A minibinder against nucleoside-diphosphate kinase

The binder covered a surface of nucleoside-diphosphate kinase made of helices and adjoining loops, where leucines and a proline lay among charged and polar side chains.

Target sequence: MEQLNKMKEQNLIIIKPDGVKKHLVGECLRRFEKKGIEIIDLKVSKLSKKDVRIFYAHLKPKLPRKLFESIVSYLSSGKVVIVIIKGEDIFKKTKNICGVTNPKEAKKGTIRGDFSTDDLNVSAKKLKATKNIIHFSDNKKDFRQEIKLLRKLLK

Starting binder, 91 residues: GKNEIVFPSEESAEMAASIISEYLKTGKLNLKGKSEKLEEYFGPAEELSDAAIQFIIDVVKEYGITPEKSKEEIAEHVLEYSIKRLKKILN

The two are predicted to dock like this:
């Protein structure tokens, strides 16, 4: 049995303001724990627009200004729950639990597919953020970068 | 490259389609008259023209756009490509 297949790694989760307002914090955590994923840290916070612009700075040059500002307003619009999770194959498991970015295309059984009715095809054309419940880091490199940013922002 | 911009609204897609149509028919890529509108839409960016050129190349290749395609058809391809790219870069 290869030892690397058994290694546990960490990932970042942010339950977004729409997830918090829909009372989905417990359900999100339950779905991770049901898959054997450990919750190792949890913090309720409110991110300012300044904080979110720093967190999403890599998106700014890729997006129309109005769309970027709508995304900033979305993540800063209310309380978020920032979670550090730990488990085997964490990045793949997180993607499978959360679903694809566009909730309209996310399968039933995923967080986004079960709890959001938003549609990126519609919202993006209106230059509006797509409300999709939850954020996660896609890979280890992104996790390391994102956690460093959040640590500075939440000091 | 890293500057993967998108044109996801009808107004922006029509702007991109106009640039593509003119380029395919004349062989000339004229961003000079469009640079102010691009900056209004995306904000000032040093690499904005290069990113716009790369977007044009990518969408023309993806959909096999020819000079005979109408601006309306090109705008539809621009919208479709922009949404596809957004799904990759947003999380």
């Amino acid at each position: 049995m290869e030892q690397l297949n058994k290694m546990k790694e960490q990932n970042l989760i942010i339950i977004k303001p729409d997830g918090v307002k829909k009372h989905l914090v417990g359900e999100c955590l339950r779905r991770f724990e049901k898959k054997g994923i450990e919750i190792i840290d949890l913090k309720v916070s409110k991110l300012s627009k300044k904080d979110v612009r720093i967190f999403y700075a890599h998106l700014k040059p890729k997006l129309p200004r109005k769309l970027f500002e709508s995304i900033v307003s979305y993540l800063s619009s209310g309380k978020v729950v920032i979670v550090i999770i730990k488990g085997e194959d964490i990045f793949k498991k997180t993607k499978n639990i959360c679903g694809v970015t566009n909730p309209k295309e996310a399968k039933k059984g995923t967080i986004r597919g079960d709890f959001s009715t938003d549609d990126l095809n519609v919202s993006a054309k209106k230059l509006k953020a797509t409300k999709n419940i939850i954020h996660f880091s896609d890979n280890k490199k992104d996790f390391r970068q994102e956690i460093k940013l959040l640590r500075k922002l939440l000091k | 490259g890293k500057n993967e911009i998108v044109f996801p609204s009808e107004e922006s897609a029509e702007m991109a389609a106009s640039i593509i149509s003119e380029y395919l028919k004349t062989g000339k890529l004229n961003l000079k008259g469009k640079s102010e509108k691009l900056e209004e839409y995306f904000g000032p960016a040093e690499e904005l023209s290069d990113a716009a050129i790369q977007f044009i190349i990518d969408v023309v290749k993806e959909y096999g756009i020819t000079p005979e395609k109408s601006k309306e058809e090109i705008a539809e391809h621009v919208l479709e490509y922009s949404i596809k790219r957004l799904k990759k870069i947003l999380n």

All structures and outcomes here came from computer prediction, and none was measured in an experiment. Substitutions were always in the binder, and each mutant was built from and compared with the best design so far.

At the start, the binder's first loop and second helix lay against target residues K62 to R65, with additional contacts at A124 and L127. Its fourth helix rested on target L120 and N121, and its terminal N91 hydrogen-bonded to target K16, F136 and D138.

The first mutant, Y to K at position 41 with I to L at position 83, was predicted to bind worse. Lysine kept the backbone hydrogen bond to target R65 but lost the tyrosine's packing against P64 and L127. Leucine still touched target N121 but no longer L120. Either loss of nonpolar contact could have been responsible.

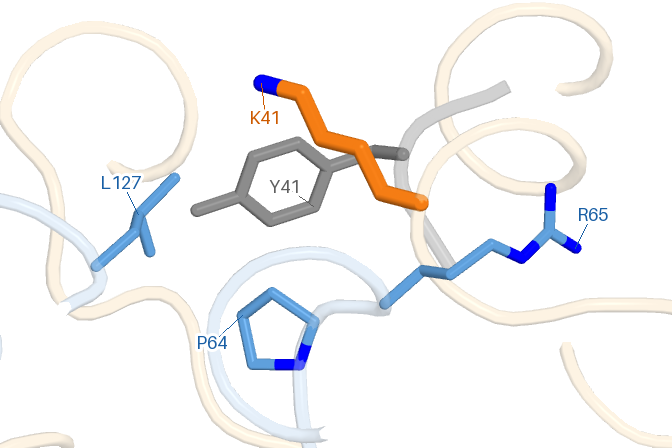
Y to K at position 41 near target P64, R65 and L127, with the old side chain gray, the new one orange and target residues blue. Throughout, dashed lines are the polar contacts of just the one model drawn; the text goes by what most predictions agree on, which may be fewer bonds.

Changing S to D at position 9 and L to A at position 31 left predicted binding about the same. The aspartate, in the first loop, stayed against target L127 and also touched K125, without forming a salt bridge. Position 31 had no lasting target contact either way. Neither change was kept.

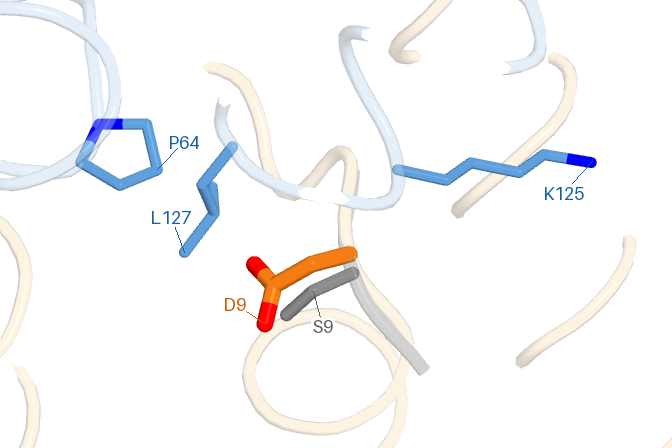
S to D at position 9, with target P64, K125 and L127.

S to E at position 9 with F to V at position 42 was predicted to impair binding. Glutamate touched the same target residues as aspartate had. Valine, however, lost the phenylalanine's hold on target L63 and P64, and the backbone hydrogen bond from binder V6 to target K62 disappeared. The smaller side chain at 42 was the likelier cause.

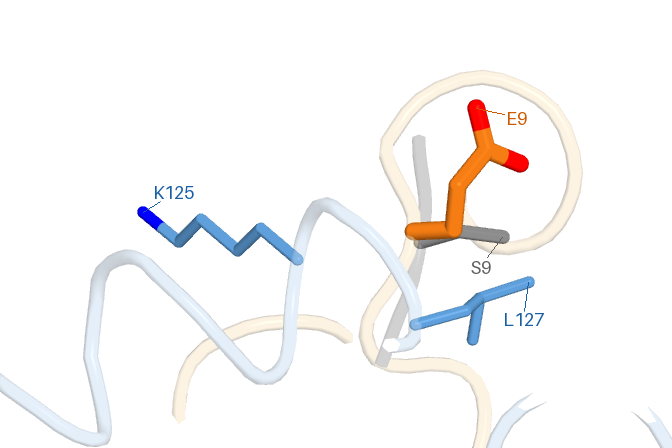
S to E at position 9, with target K125 and L127.

A mutant with P to F at position 8 and F to Y at position 42 was predicted to bind far worse. The ring at 8 added target L67 and L127 to the proline's partners, P64 and A124, while tyrosine retained L63 and P64. Yet binder I5 and V6 lost their contacts with target K62. Extra bulk may have displaced the first loop.

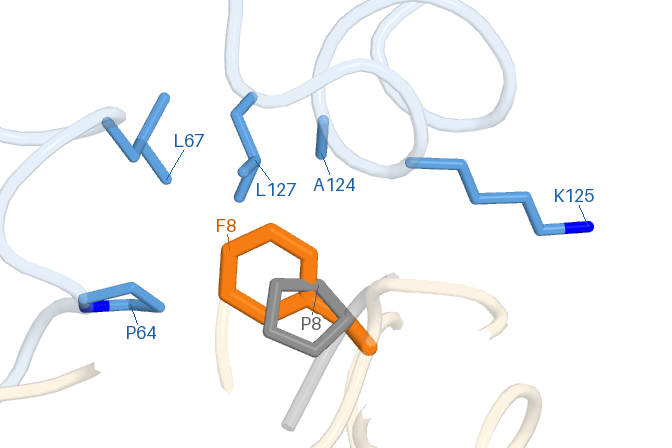
P to F at position 8, with target P64, L67, A124, K125 and L127.

K to F at position 34 with Y to V at position 41, both in the second helix, was predicted to improve binding and gave a new best design so far. Position 34 made no persistent target contact before or after. Valine gave up target L127 but kept P64 and the backbone bond to R65, and binder V6 gained contact with target L63. A compact nonpolar residue may have seated better here, though an indirect effect of F34 remained possible.

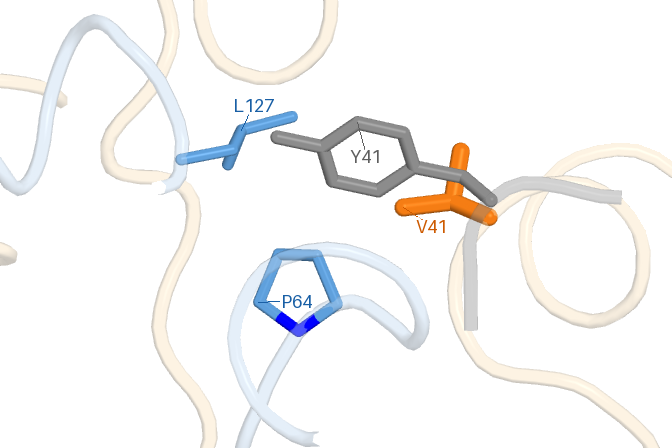
Y to V at position 41, with target P64 and L127.

Next, E to D at position 80 and I to F at position 83 made no appreciable difference to predicted binding and were dropped. Position 80 stayed clear of the target. Phenylalanine exchanged target L120 for N121 and K125, while binder L86 lost target L67, so gains and losses may have balanced.

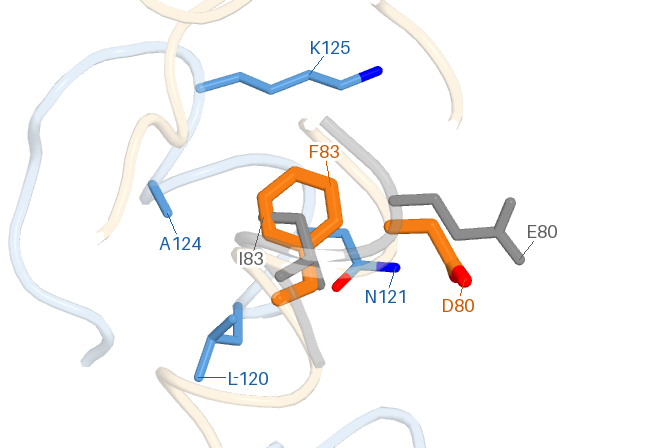
I to F at position 83 and E to D at position 80, with target L120, N121, A124 and K125.

Pairing I to K at position 57 with I to F at position 83 gave a mutant predicted to bind better, and it became the best design so far. Position 57, in the third helix, had no stable target contact. This time the ring lay against target A124 as well as N121 and K125, and binder E10 gained a salt bridge to K125. These contacts may have helped, but why the ring settled differently was unclear.

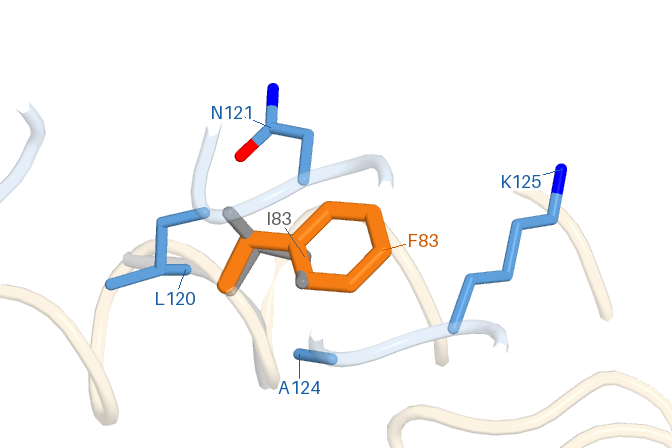
I to F at position 83, with target L120, N121, A124 and K125.

E to P at position 40 with F to S at position 42 was predicted to impair binding severely. The backbone hydrogen bond from position 40 to target R65 vanished, and serine left L63 and P64, only grazing P61. Binder V6 also lost target K62 and L63. Proline restricts the backbone and serine offers little nonpolar surface, so either could have unseated this region.

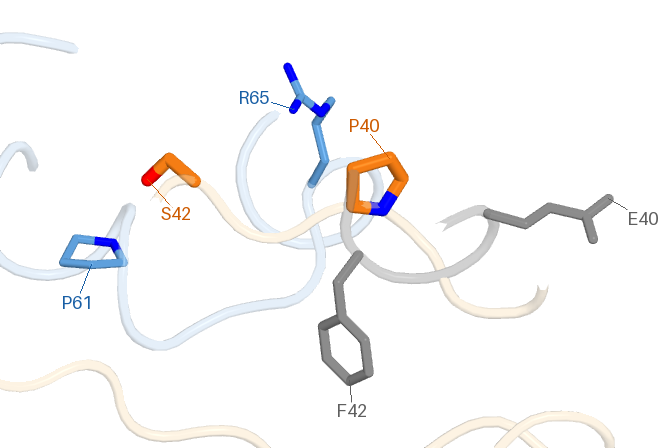
F to S at position 42 and E to P at position 40, with the old binder overlaid on the new pose beside target P61 and R65.

Predicted binding was worse with P to A at position 8 and F to Y at position 83. Alanine lost target P64 and only brushed A124 and K125. Tyrosine hydrogen-bonded to target N102 and E105 but left A124 and K125, and the salt bridge from binder E10 went too. The hydroxyl may have drawn the ring toward polar partners without repaying these losses.

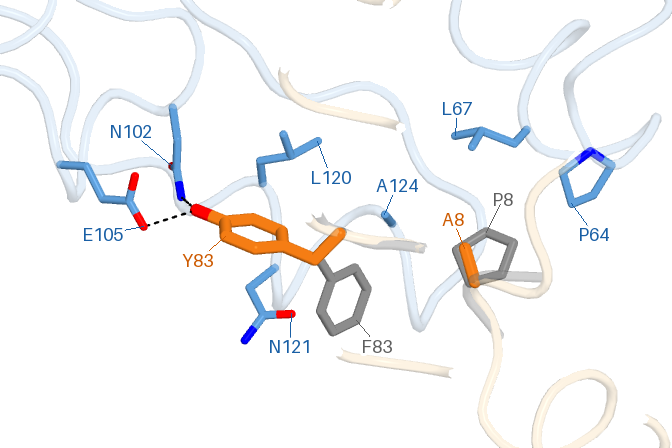
F to Y at position 83 and P to A at position 8, with target P64, L67, N102, E105, L120, N121 and A124.

The combination of P to N at position 8 and F to Y at position 42 was predicted to bind far worse. Asparagine traded packing on target P64 and A124 for a hydrogen bond to the A124 backbone. Tyrosine again kept L63 and P64, and binder V6 again lost its bond to target K62. Since both tyrosine mutants at 42 also replaced P8, the two effects could not be separated.

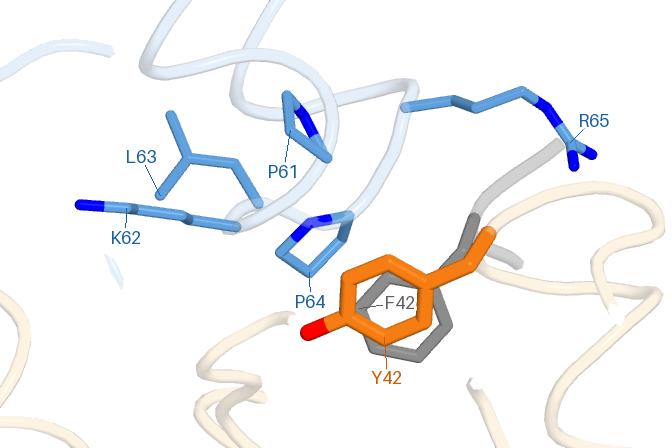
F to Y at position 42, with target P61 through R65.

E to N at position 4 together with L to V at position 79 was predicted to impair binding. In the best design so far, E4 formed a salt bridge with target K62, which neutral asparagine scarcely contacted. Position 79 only skimmed target K125 with either side chain, but binder E10 lost its bridge to that lysine. Weaker charge pairing was a plausible cause.

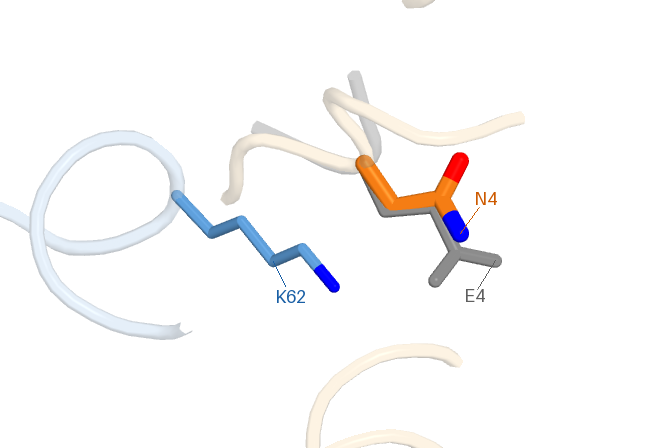
E to N at position 4, with target K62.

With V to I at position 6 and E to R at position 10, the mutant was predicted to bind far worse. Isoleucine preserved the valine's contacts with target K62 and L63. Arginine, in the first helix, replaced the salt bridge to target K125 with a nearby positive charge, making repulsion the more likely explanation. Binder N91 also lost a hydrogen bond to target R112.

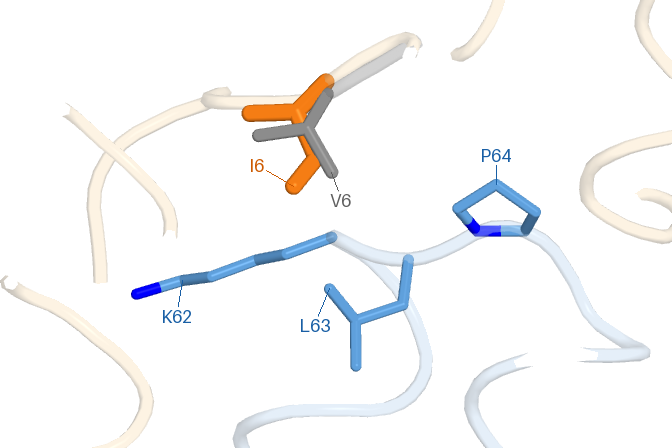
V to I at position 6, with target K62, L63 and P64.

S to N at position 9 with K to I at position 57 left predicted binding essentially unchanged and was not kept. Asparagine touched target K125 as well as L127, and position 57 still made no regular target contact. Undoing K57 at no evident cost suggested that F83 had contributed more to the earlier gain, unless asparagine masked a loss.

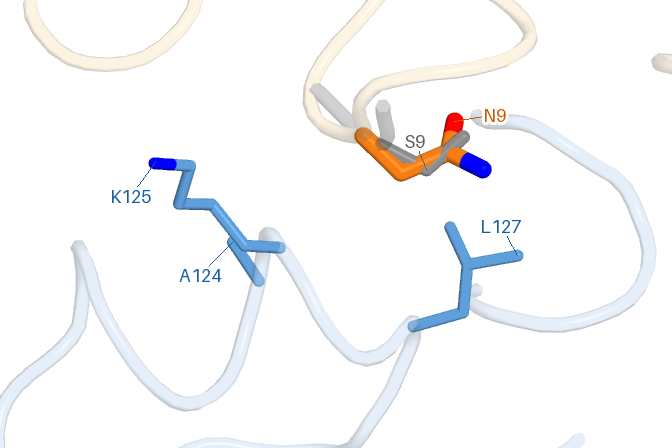
S to N at position 9, with target A124, K125 and L127.

V to Y at position 41 plus F to L at position 83 was predicted to bind worse. Tyrosine made the same contacts as valine, with target P64 and R65. Leucine kept target N121 but not A124 or K125, and binder E10 lost its salt bridge. That pointed toward position 83, although the tyrosine may have shared the cost.

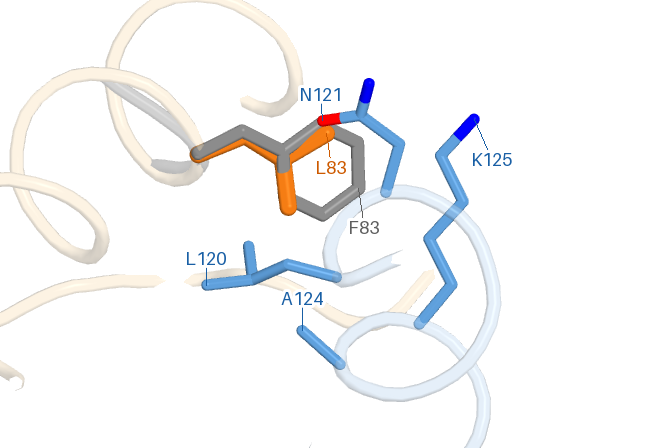
F to L at position 83, with target L120, N121, A124 and K125.

V to G at position 6 and K to Q at position 87 were together predicted to impair binding greatly. Glycine lost the packing on target L63 and the backbone bond to K62, perhaps by loosening the loop. Glutamine, in the fourth helix, contacted target T101 and N102 but gave up the salt bridge to E105. Both losses could have mattered.

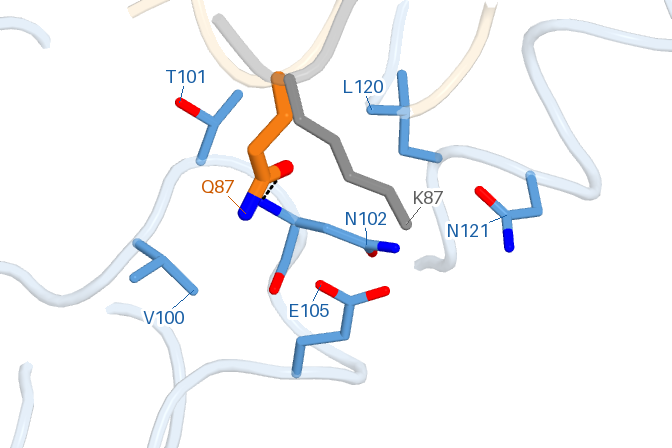
K to Q at position 87, with target V100, T101, N102, E105, L120 and N121.

The best design overall carried K to F at position 34, Y to V at position 41, I to K at position 57 and I to F at position 83. It was predicted to bind better than the starting binder, with a confidently modelled interface.

Final binder: GKNEIVFPSEESAEMAASIISEYLKTGKLNLKGFSEKLEEVFGPAEELSDAAIQFIKDVVKEYGITPEKSKEEIAEHVLEYSFKRLKKILN

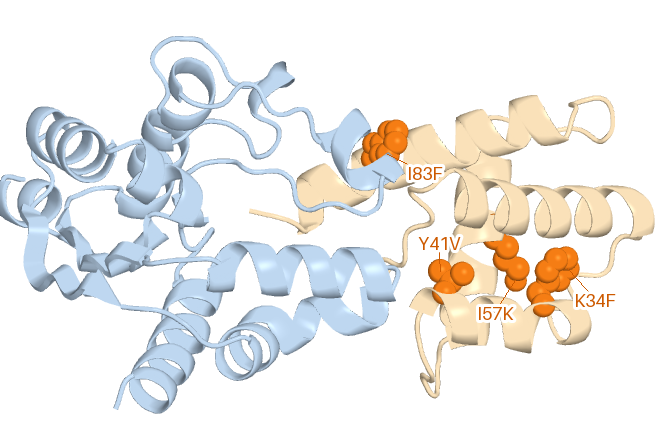
The final complex, with the target pale blue, the binder pale orange and side chains that differ from the start as orange spheres.

Although substitutions were tested only in pairs, the predictions favored nonpolar cover for target L63 and P64 from binder V6, P8, V41 and F42, supported by backbone hydrogen bonds to target K62 and R65. They favored phenylalanine at binder position 83 against target N121, A124 and K125, and complementary charges from binder E4, E10 and K87 facing target K62, K125 and E105. Binder L86, I89, L90 and N91 completed the interface but were never varied, while position 9 appeared tolerant of small polar residues. The predictions argued against designs that replaced P8 or F42, put glycine at 6 or proline at 40, placed leucine or tyrosine at 83, or removed or reversed those charges.